Target, an Rrf2 family transcriptional regulator from Bacteroidota (possibly one domain of it): MFSNAAEYAIKACIWIALNSSEDRYVTINEIIEHTHLPRAFTAKTLQTLAKNKIVNSIKGPNGGFCIMHNKPEDISLLAIVQAIDGNGLIHNCVLGLDVCSDIKPCPAHPKFKPIRNEITNFLMNTSLKDLTRGIHEKEVFLKL

Starting design, a minibinder of 64 residues: DDFFFRDFYARRNNRRAASLRRIAPRLAGLAGDSPYSRFFRRLARFLRLFLAALEGRRDFFADD

Folding the sequences together gives this model.
Amino acid sequence: MFSNAAEYAIKACIWIALNSSEDRYVTINEIIEHTHLPRAFTAKTLQTLAKNKIVNSIKGPNGGFCIMHNKPEDISLLAIVQAIDGNGLIHNCVLGLDVCSDIKPCPAHPKFKPIRNEITNFLMNTSLKDLTRGIHEKEVFLKL
Amino acid sequence: DDFFFRDFYARRNNRRAASLRRIAPRLAGLAGDSPYSRFFRRLARFLRLFLAALEGRRDFFADD
Repeated sequence: MFSNAAEYAIKACIWIALNSSEDRYVTINEIIEHTHLPRAFTAKTLQTLAKNKIVNSIKGPNGGFCIMHNKPEDISLLAIVQAIDGNGLIHNCVLGLDVCSDIKPCPAHPKFKPIRNEITNFLMNTSLKDLTRGIHEKEVFLKL
Repeated sequence: DDFFFRDFYARRNNRRAASLRRIAPRLAGLAGDSPYSRFFRRLARFLRLFLAALEGRRDFFADD
């Protein structure tokens, strides 16, 4: 189910997207300091994100993490959630993927299916840039 | 960023936030006394995370 690791991944990606550039990489220490995420989970989460090409990891004393913004299309929130939790978070609880969940058939399934579809559409159609733009624009308006 | 494009993107994010706000009470209805209440509460926590980010709230990185 939407795990703590997926929540950490979203927060870390937003921080990295807001604070990295071609010339400035965000270190794990900066991420932990400003997001208050557990170090062990943060390191593992960043490894997974780098493996799935959500973030770029650069080694060395001036290294760290950055978000690759070279393409016209941004990283979707669904891509981040799937990199951490796979598809099971969206599918396993209500689509009768197996009997071990004991959800099939369940009274919640007909009412939840349209809600899950709306959430899936939101994750698919909302990019990391859309989220960072929201934070940045409110900050600019309010602080000017 | 061009000021006109900023306003356009803010309106899109407001529509996304409104959509998430409509989903929240439907999740609360499912969460009641059902055996899936933990699942729906965690999902609601995720929606609040995205809502805070879309609305540009200053406390986004803090726990609820």

The site was a largely helical surface with a hydrophobic middle, formed by the target's Ile10, Leu77, Phe112, Ile115, Ile119, Phe122 and Leu131. The target's Glu7, Lys11, Lys111, Glu118 and Asp130 added charge around it. The binder laid two helices across this surface, and its tail reached the target's Ile14 and Trp15.

All structures and outcomes here came from computational prediction, and no binding was measured. Changed residues always belong to the binder, and the partners they contact to the target.

## Mutant 1: positions 6, 13 and 42

Changing Arg6 to Tyr, Asn13 to Tyr and Arg42 to Leu was predicted to weaken binding greatly. On the first helix, Asn13 had hydrogen-bonded to the backbone of the target's Asp130. Arg6, and Arg42 on the second helix, had only grazed the target. The mutant had no reliable placement, so the cause was uncertain, though tyrosine may have been too bulky to replace that bond.

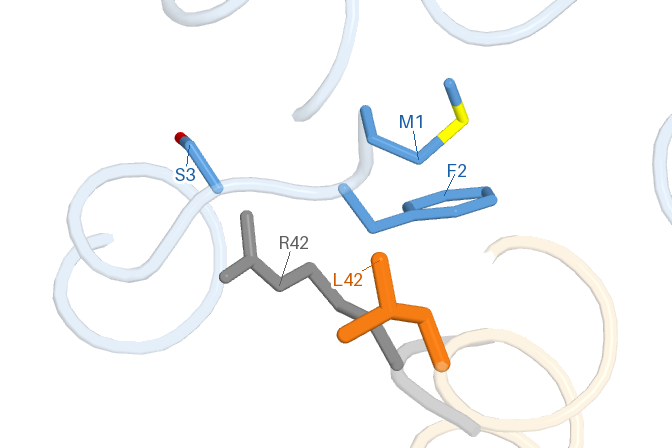
Arg42 to Leu, overlaid on the earlier pose near the target's Met1, Phe2 and Ser3, with the old side chain gray, the new one orange and target residues blue. Each close-up shows one of several predicted models, with close polar atoms joined by dashes; the discussion ignores those that don't recur across predictions.

## Mutant 2: positions 26 and 30

With Arg26 changed to Lys and Leu30 to Met, the design ranked about level with the start, which remained the running best. On the first helix, Lys26 still lay against the target's Ile115 but lost the salt bridge to Glu118, which the binder's Arg22 took up. Met30 kept Lys111 and Phe112 as partners and added Ile115. Gains and losses seemed to balance.

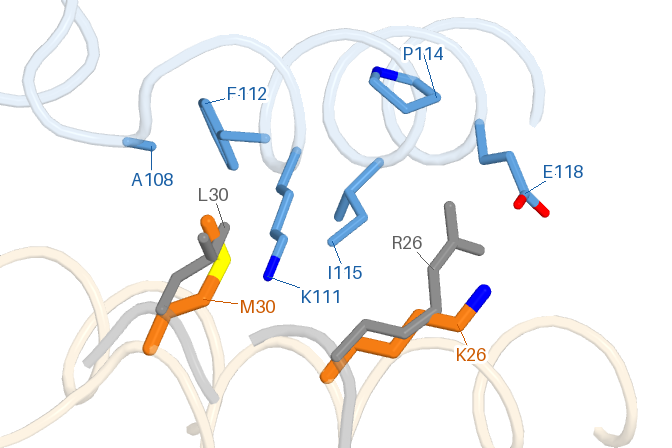
Leu30 to Met and Arg26 to Lys, beside the target's Lys111, Phe112, Ile115 and Glu118.

## Mutant 3: positions 20, 61 and 63

The mutant carrying Leu20 to Ala, Phe61 to Leu and Asp63 to Tyr was predicted to bind far worse. Leu20, on the first helix, had rested on the target's Phe122. In the tail, Phe61 had spread over Lys11, Ile14, Trp15, Leu18 and Thr35, while Asp63 had no regular partner. No dependable complex emerged, perhaps because the smaller hydrophobic side chains covered too little surface.

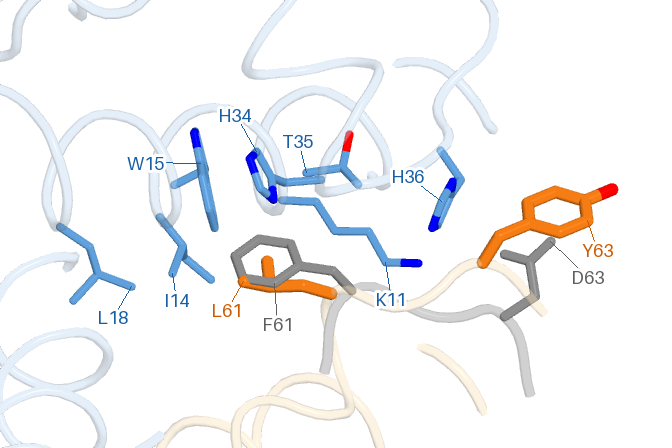
Phe61 to Leu and Asp63 to Tyr, near the target's Lys11, Ile14, Trp15 and His36.

## Mutant 4: positions 39, 46 and 53

Phe39 to Leu, Phe46 to Ile and Ala53 to Phe, all on the second helix, together underperformed badly in silico. Phe39 had met the target's Phe112, Phe46 had covered Phe2, Ala6 and Glu7, and Ala53 had sat against Leu131. The new arrangement was unresolved. Removing two rings while forcing another into an alanine's space plausibly spoiled the fit.

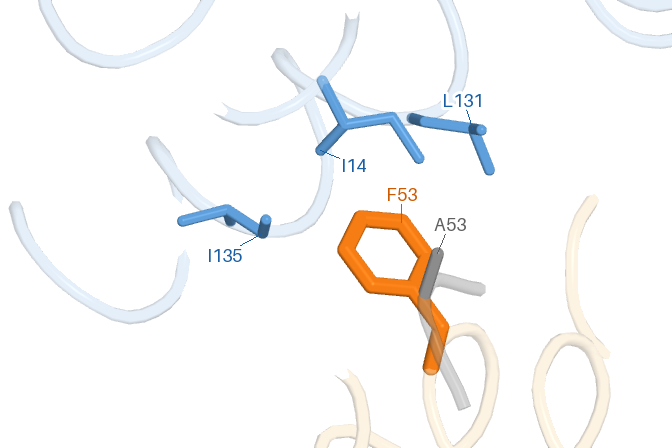
Ala53 to Phe, with the target's Ile14, Leu131 and Ile135.

## Mutant 5: positions 30, 53 and 60

Combining Leu30 to Met, Ala53 to Asp and Phe60 to Tyr was expected to hurt severely. The model could not place this mutant with confidence. Met30 had been tolerated in mutant 2, so suspicion fell on the other changes. Aspartate put a charge where alanine had touched the target's Leu131, and tyrosine added a hydroxyl to a tail ring that had lain against Lys11 and Ile14.

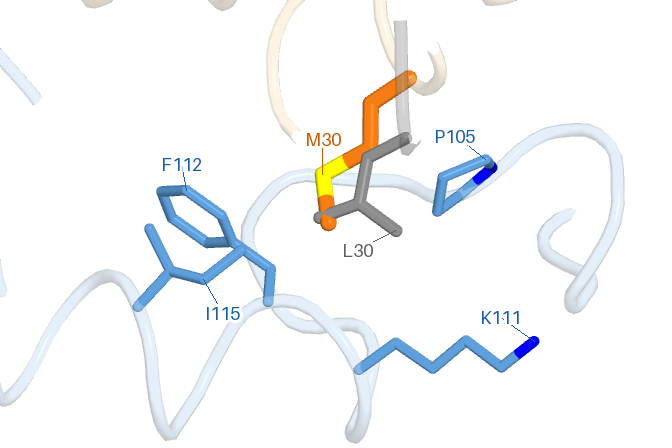
Leu30 to Met, among the target's Lys111, Phe112 and Ile115.

## Mutant 6: positions 6, 26 and 56

After the changes Arg6 to Lys, Arg26 to Pro and Gly56 to Asp, the design ranked far worse. Arg6 and the loop residue Gly56 had hardly reached the target, whereas Arg26 had engaged Ile115 and Glu118. No trustworthy pose was found. Proline cannot make that salt bridge and tends to disrupt helices, making it a reasonable suspect, although glycine's flexibility may also have mattered.

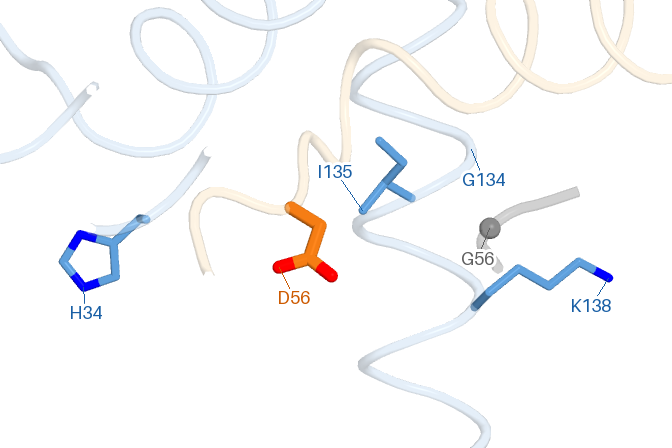
Gly56 to Asp, superimposed on the earlier pose near the target's Gly134, Ile135 and Lys138.

## Mutant 7: positions 50, 53 and 54

A much weaker interaction was predicted for Phe50 to Gln, Ala53 to Gln and Leu54 to Ile. This stretch of the second helix had faced the hydrophobic middle: Phe50 touched the target's Ile10, Leu77, Phe122 and Leu123, Leu54 met Phe122, and both Ala53 and Leu54 reached Leu131. The mutant lacked a clear binding mode, possibly because polar amides are costly to bury without hydrogen-bond partners.

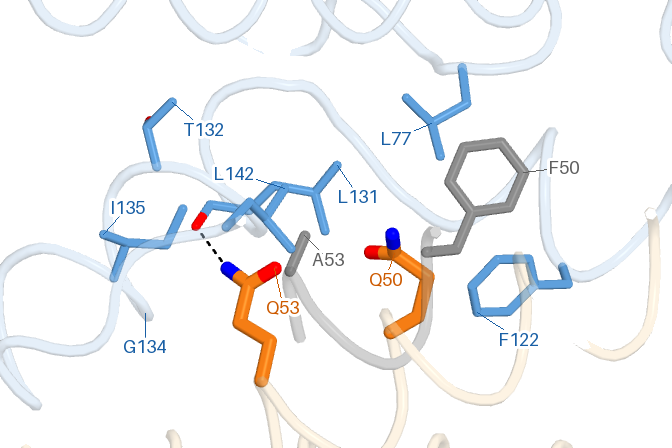
Phe50 to Gln and Ala53 to Gln, facing the target's Leu77, Phe122 and Leu131.

## Mutant 8: positions 16 and 46

Arg16 to Glu with Phe46 to Tyr was predicted to bind far worse. From the first helix, Arg16 had touched the target's Phe122, hydrogen-bonded to Thr126 and the Asn125 backbone, and formed a salt bridge with Asp130. Glutamate would probably repel that aspartate, while Tyr46 brought a hydroxyl to the ring beside Phe2, Ala6 and Glu7. With the pose uncertain, either could have been responsible.

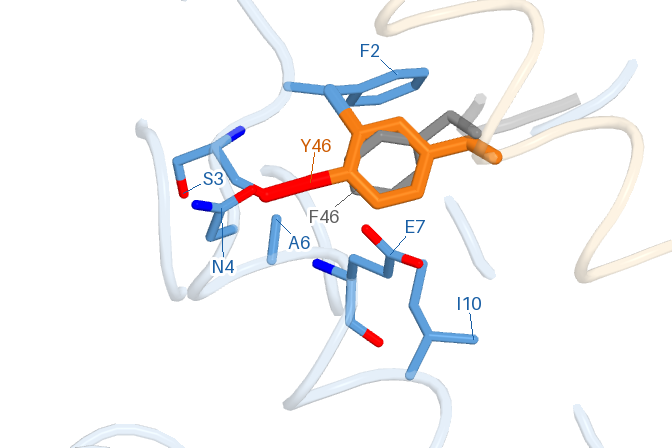
Phe46 to Tyr, beside the target's Phe2, Ala6, Glu7 and Ile10.

## Mutant 9: positions 45, 47 and 61

Arg45 to Gln, Leu47 to Ile and Phe61 to Tyr left predicted binding essentially unchanged, and the start remained the running best. On the second helix, Gln45 gave up the salt bridge to the target's Glu7, and Ile47 preserved the contact with Ile119. Tyr61 traded some hydrophobic packing for hydrogen bonds to the backbone of Lys11 and Trp15, which may have offset the losses.

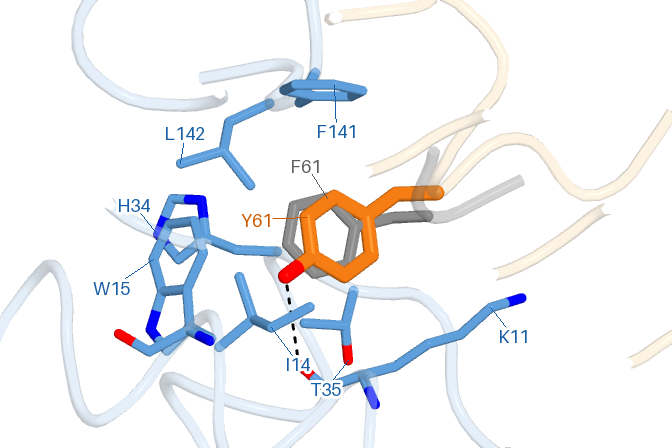
Phe61 to Tyr, with the target's Lys11, Trp15, Thr35 and Leu142.

## Mutant 10: positions 40 and 58

The pair Phe40 to Tyr and Arg58 to Lys outperformed the start in silico and became the running best. Tyr40, on the second helix, stayed against the target's Phe112 but no longer touched Ala108. In the tail, Lys58 reached Leu142, where arginine had found no lasting partner, and the binder's Phe39 gained Leu95. The added packing may have helped, but neither change was tested alone.

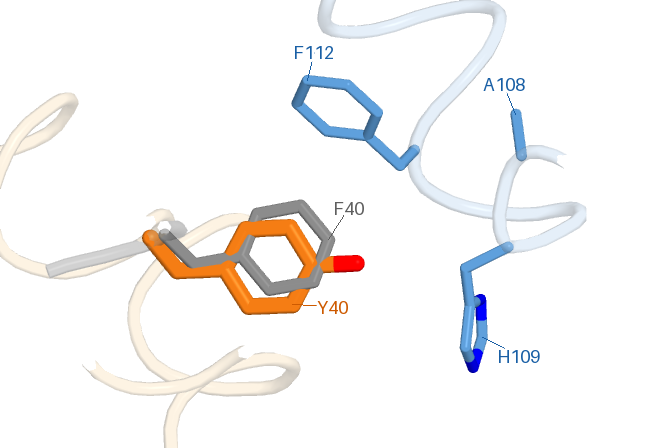
Phe40 to Tyr, near the target's Ala108, His109 and Phe112.

## Mutant 11: positions 36, 45 and 55

Changing Tyr36 to Met, Arg45 to Tyr and Glu55 to Gln was expected to hurt greatly. Tyr36, between the helices, had no consistent contact in the running best, and Glu55 only brushed the target's Gly134 and Lys138. Arg45 had paired with Glu7, but mutant 9 had tolerated losing that bridge. No reliable pose was obtained, and the old contacts did not explain why.

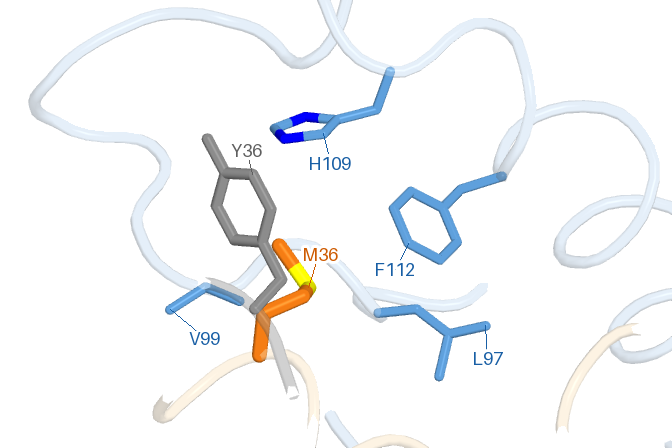
Tyr36 to Met, with the target's Leu97, Val99, His109 and Phe112.

## Mutant 12: positions 9, 47 and 54

With Tyr9 to Leu, Leu47 to Trp and Leu54 to Phe, the design ranked far below the running best. Leu9, on the first helix, lost tyrosine's contact with the target's Arg133. Trp47 reached Phe122 as well as Ile119, and Phe54 kept Phe122 and Leu131. The binder's Asn13 and Arg16 lost their hydrogen bonds to the target backbone, and Arg16 left Phe122, suggesting that the larger rings had crowded the first helix.

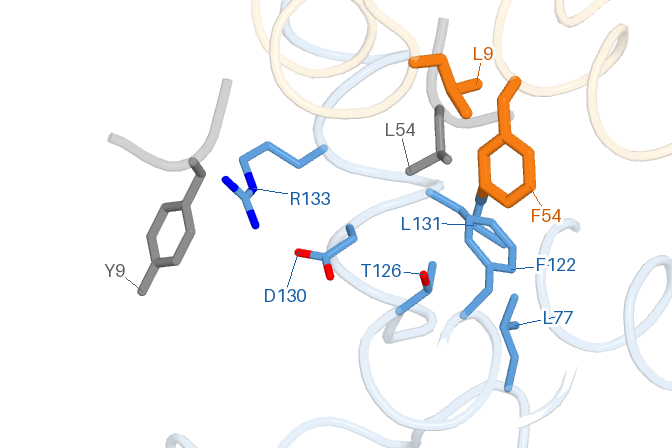
Leu54 to Phe and Tyr9 to Leu, near the target's Phe122, Leu131 and Arg133.

## Mutant 13: positions 39, 46 and 55

Phe39 to Tyr, Phe46 to Ile and Glu55 to Trp were together predicted to weaken binding sharply. Tyr39 left the target's Met1, Leu95 and Phe112 for Leu89 and His91. Ile46 moved from Phe2, Ala6 and Glu7 to Ile10 and Ile90, and Trp55 merely skimmed Lys138. The binder's Arg16 also lost its hydrogen bonds to Asn125 and Thr126. The interface appeared to have shifted without the original rings.

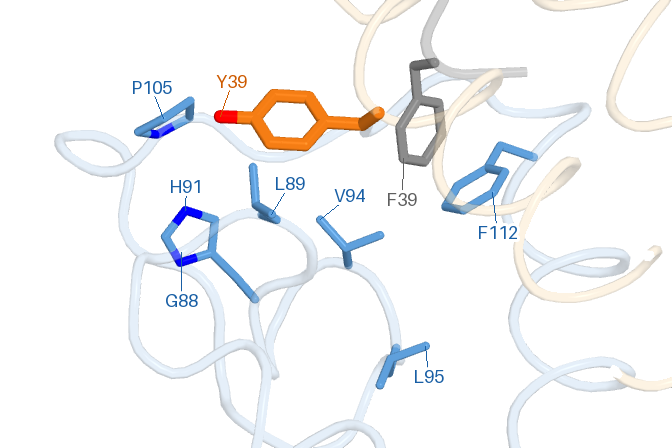
Phe39 to Tyr, among the target's Leu89, His91, Leu95 and Phe112.

## Mutant 14: positions 16, 28 and 50

The mutant with Arg16 to Leu, Ala28 to Asp and Phe50 to Leu was predicted to bind better and became the running best. Leu16 lay against the target's Phe122 and Asp130, while the binder's Arg12 took over the Asp130 salt bridge and the bond to the Asn125 backbone, despite nearing the positive Arg133. This handover may explain why arginine at 16 was dispensable.

Position 28, on the first helix, had no stable contact before or after. Leu50 stayed hydrophobic but retained only Leu77 as a partner, so the contacts did not fully explain the gain.

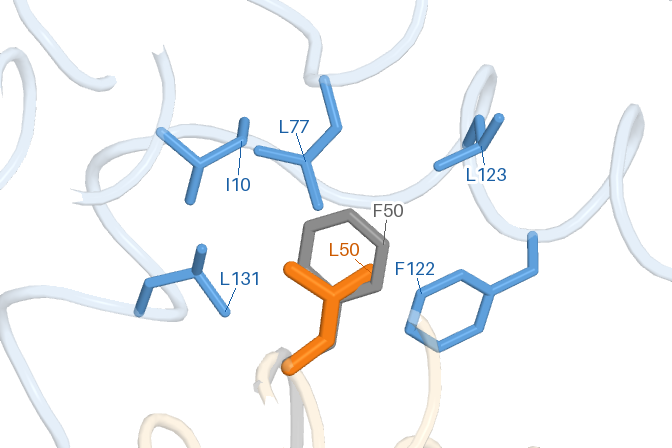
Phe50 to Leu, with the target's Ile10, Leu77, Phe122 and Leu123.

## Mutant 15: positions 19, 23 and 54

Ser19 to Tyr, Ile23 to Tyr and Leu54 to Tyr underperformed heavily in silico. On the first helix, Ser19 had lightly touched the target's Phe122, and Ile23 had fitted against Glu118 and Ile119. Leu54 had met Phe122, Asp130 and Leu131. The model settled on no credible complex, perhaps because three large rings overfilled the space around Phe122.

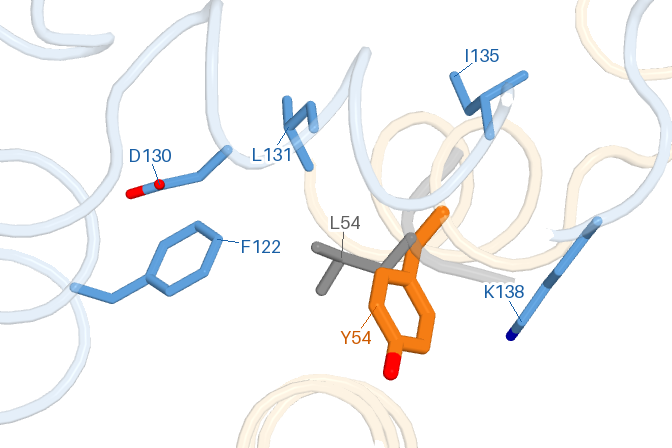
Leu54 to Tyr, beside the target's Phe122, Asp130 and Leu131.

## Mutant 16: positions 33, 49 and 63

Together, Asp33 to Glu, Leu49 to Met and Asp63 to Pro were predicted to strengthen binding, and this mutant became the running best. On the first helix, the longer Glu33 formed a salt bridge with the target's Lys111, which aspartate had not. On the second, flexible Met49 extended leucine's contact with Glu7 to Ile10 and Lys11. Pro63 exchanged a salt bridge to Lys11 for packing against His36. Greater reach probably contributed, though the effects could not be separated.

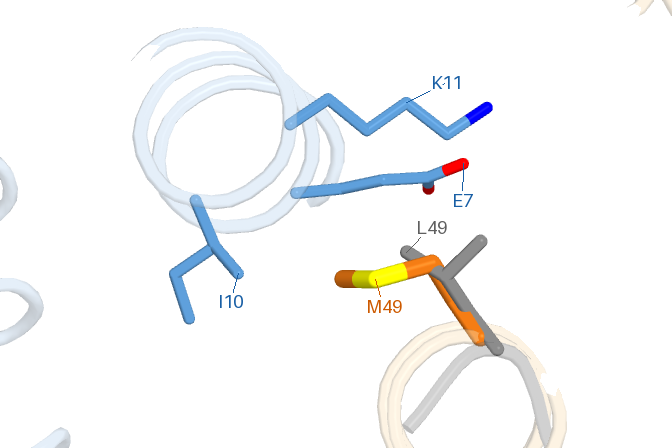
Leu49 to Met, against the target's Glu7, Ile10 and Lys11.

## Mutant 17: positions 20, 26 and 54

Leu20 to Asn, Arg26 to Val and Leu54 to Asn produced a design that ranked far worse. Asn20 stayed by the target's Phe122 and hydrogen-bonded to the Glu118 backbone. Val26 kept Ile115 but lost the Glu118 salt bridge, and Asn54 kept Leu131 but not Asp130. The binder's Tyr9 also left Arg133. The new hydrogen bonding apparently could not repay these losses and the placing of amides against hydrophobic residues.

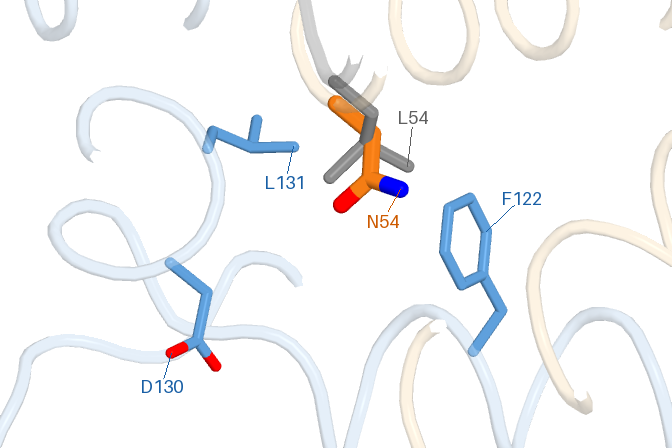
Leu54 to Asn, near the target's Phe122, Asp130 and Leu131.

## Mutant 18: positions 36, 40 and 47

Tyr36 to Phe, Tyr40 to Trp and Leu47 to Phe were expected to hurt, and the running best stood. Phe36 added the target's Cys106 to Pro107, Trp40 added Pro107 and His109 to Phe112, and Phe47 kept Ile119. However, the binder's Leu30, Phe39 and Leu43 lost contact with Ile115, Phe112 and Ile119, respectively. The bulkier rings may have gained contacts at their neighbors' expense.

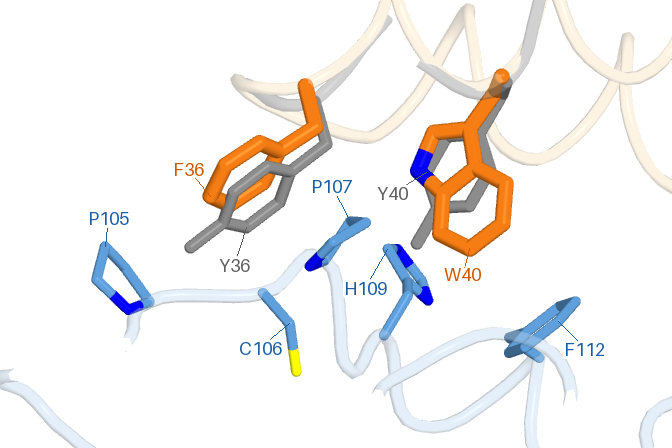
Tyr40 to Trp and Tyr36 to Phe, with the target's Cys106, Pro107, His109 and Phe112.

## The final design

The overall best was mutant 16: DDFFFRDFYARRNNRLAASLRRIAPRLDGLAGESPYSRFYRRLARFLRMLLAALEGRKDFFAPD

It carried the changes from mutants 10, 14 and 16: Leu16, Asp28, Glu33, Tyr40, Met49, Leu50, Lys58 and Pro63. It ranked far better than the start, and its interface was predicted with confidence.

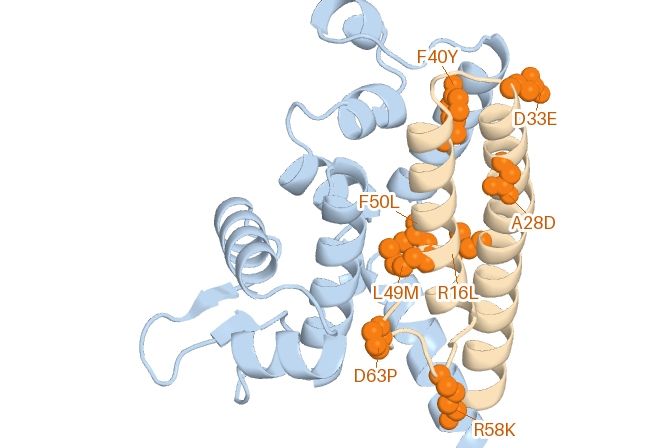
The final complex, with the target pale blue, the binder pale orange and side chains that differ from the start as orange spheres.

## What the target wanted

The predictions favored medium-sized hydrophobic side chains along the middle of the site. The binder's Leu16, Leu20, Ile23, Leu27, Leu30, Leu43 and Leu47 covered the target helix running from Phe112 to Phe122. The binder's Met49, Leu50, Ala53 and Leu54 covered the target's Ile10, Leu77 and Leu131. Aromatic rings suited binder positions 39 and 40 by the target's Phe112, 46 by Ala6, and 60 and 61 by Ile14 and Trp15.

Long charged side chains were favored at the margins, where the binder's Arg12, Arg26, Glu33 and Arg45 paired with the target's Asp130, Glu118, Lys111 and Glu7, respectively. Those at 26 and 45 appeared replaceable.

The predictions disfavored mutants with polar residues at binder positions 20, 50, 53 or 54, large rings at 23, 47, 53 or 54, glutamate at 16 or proline at 26. Every mutant that replaced Phe39, Phe46, Ala53 or Leu54 ranked far worse. Because changes always came in groups, these remained inferences about individual positions.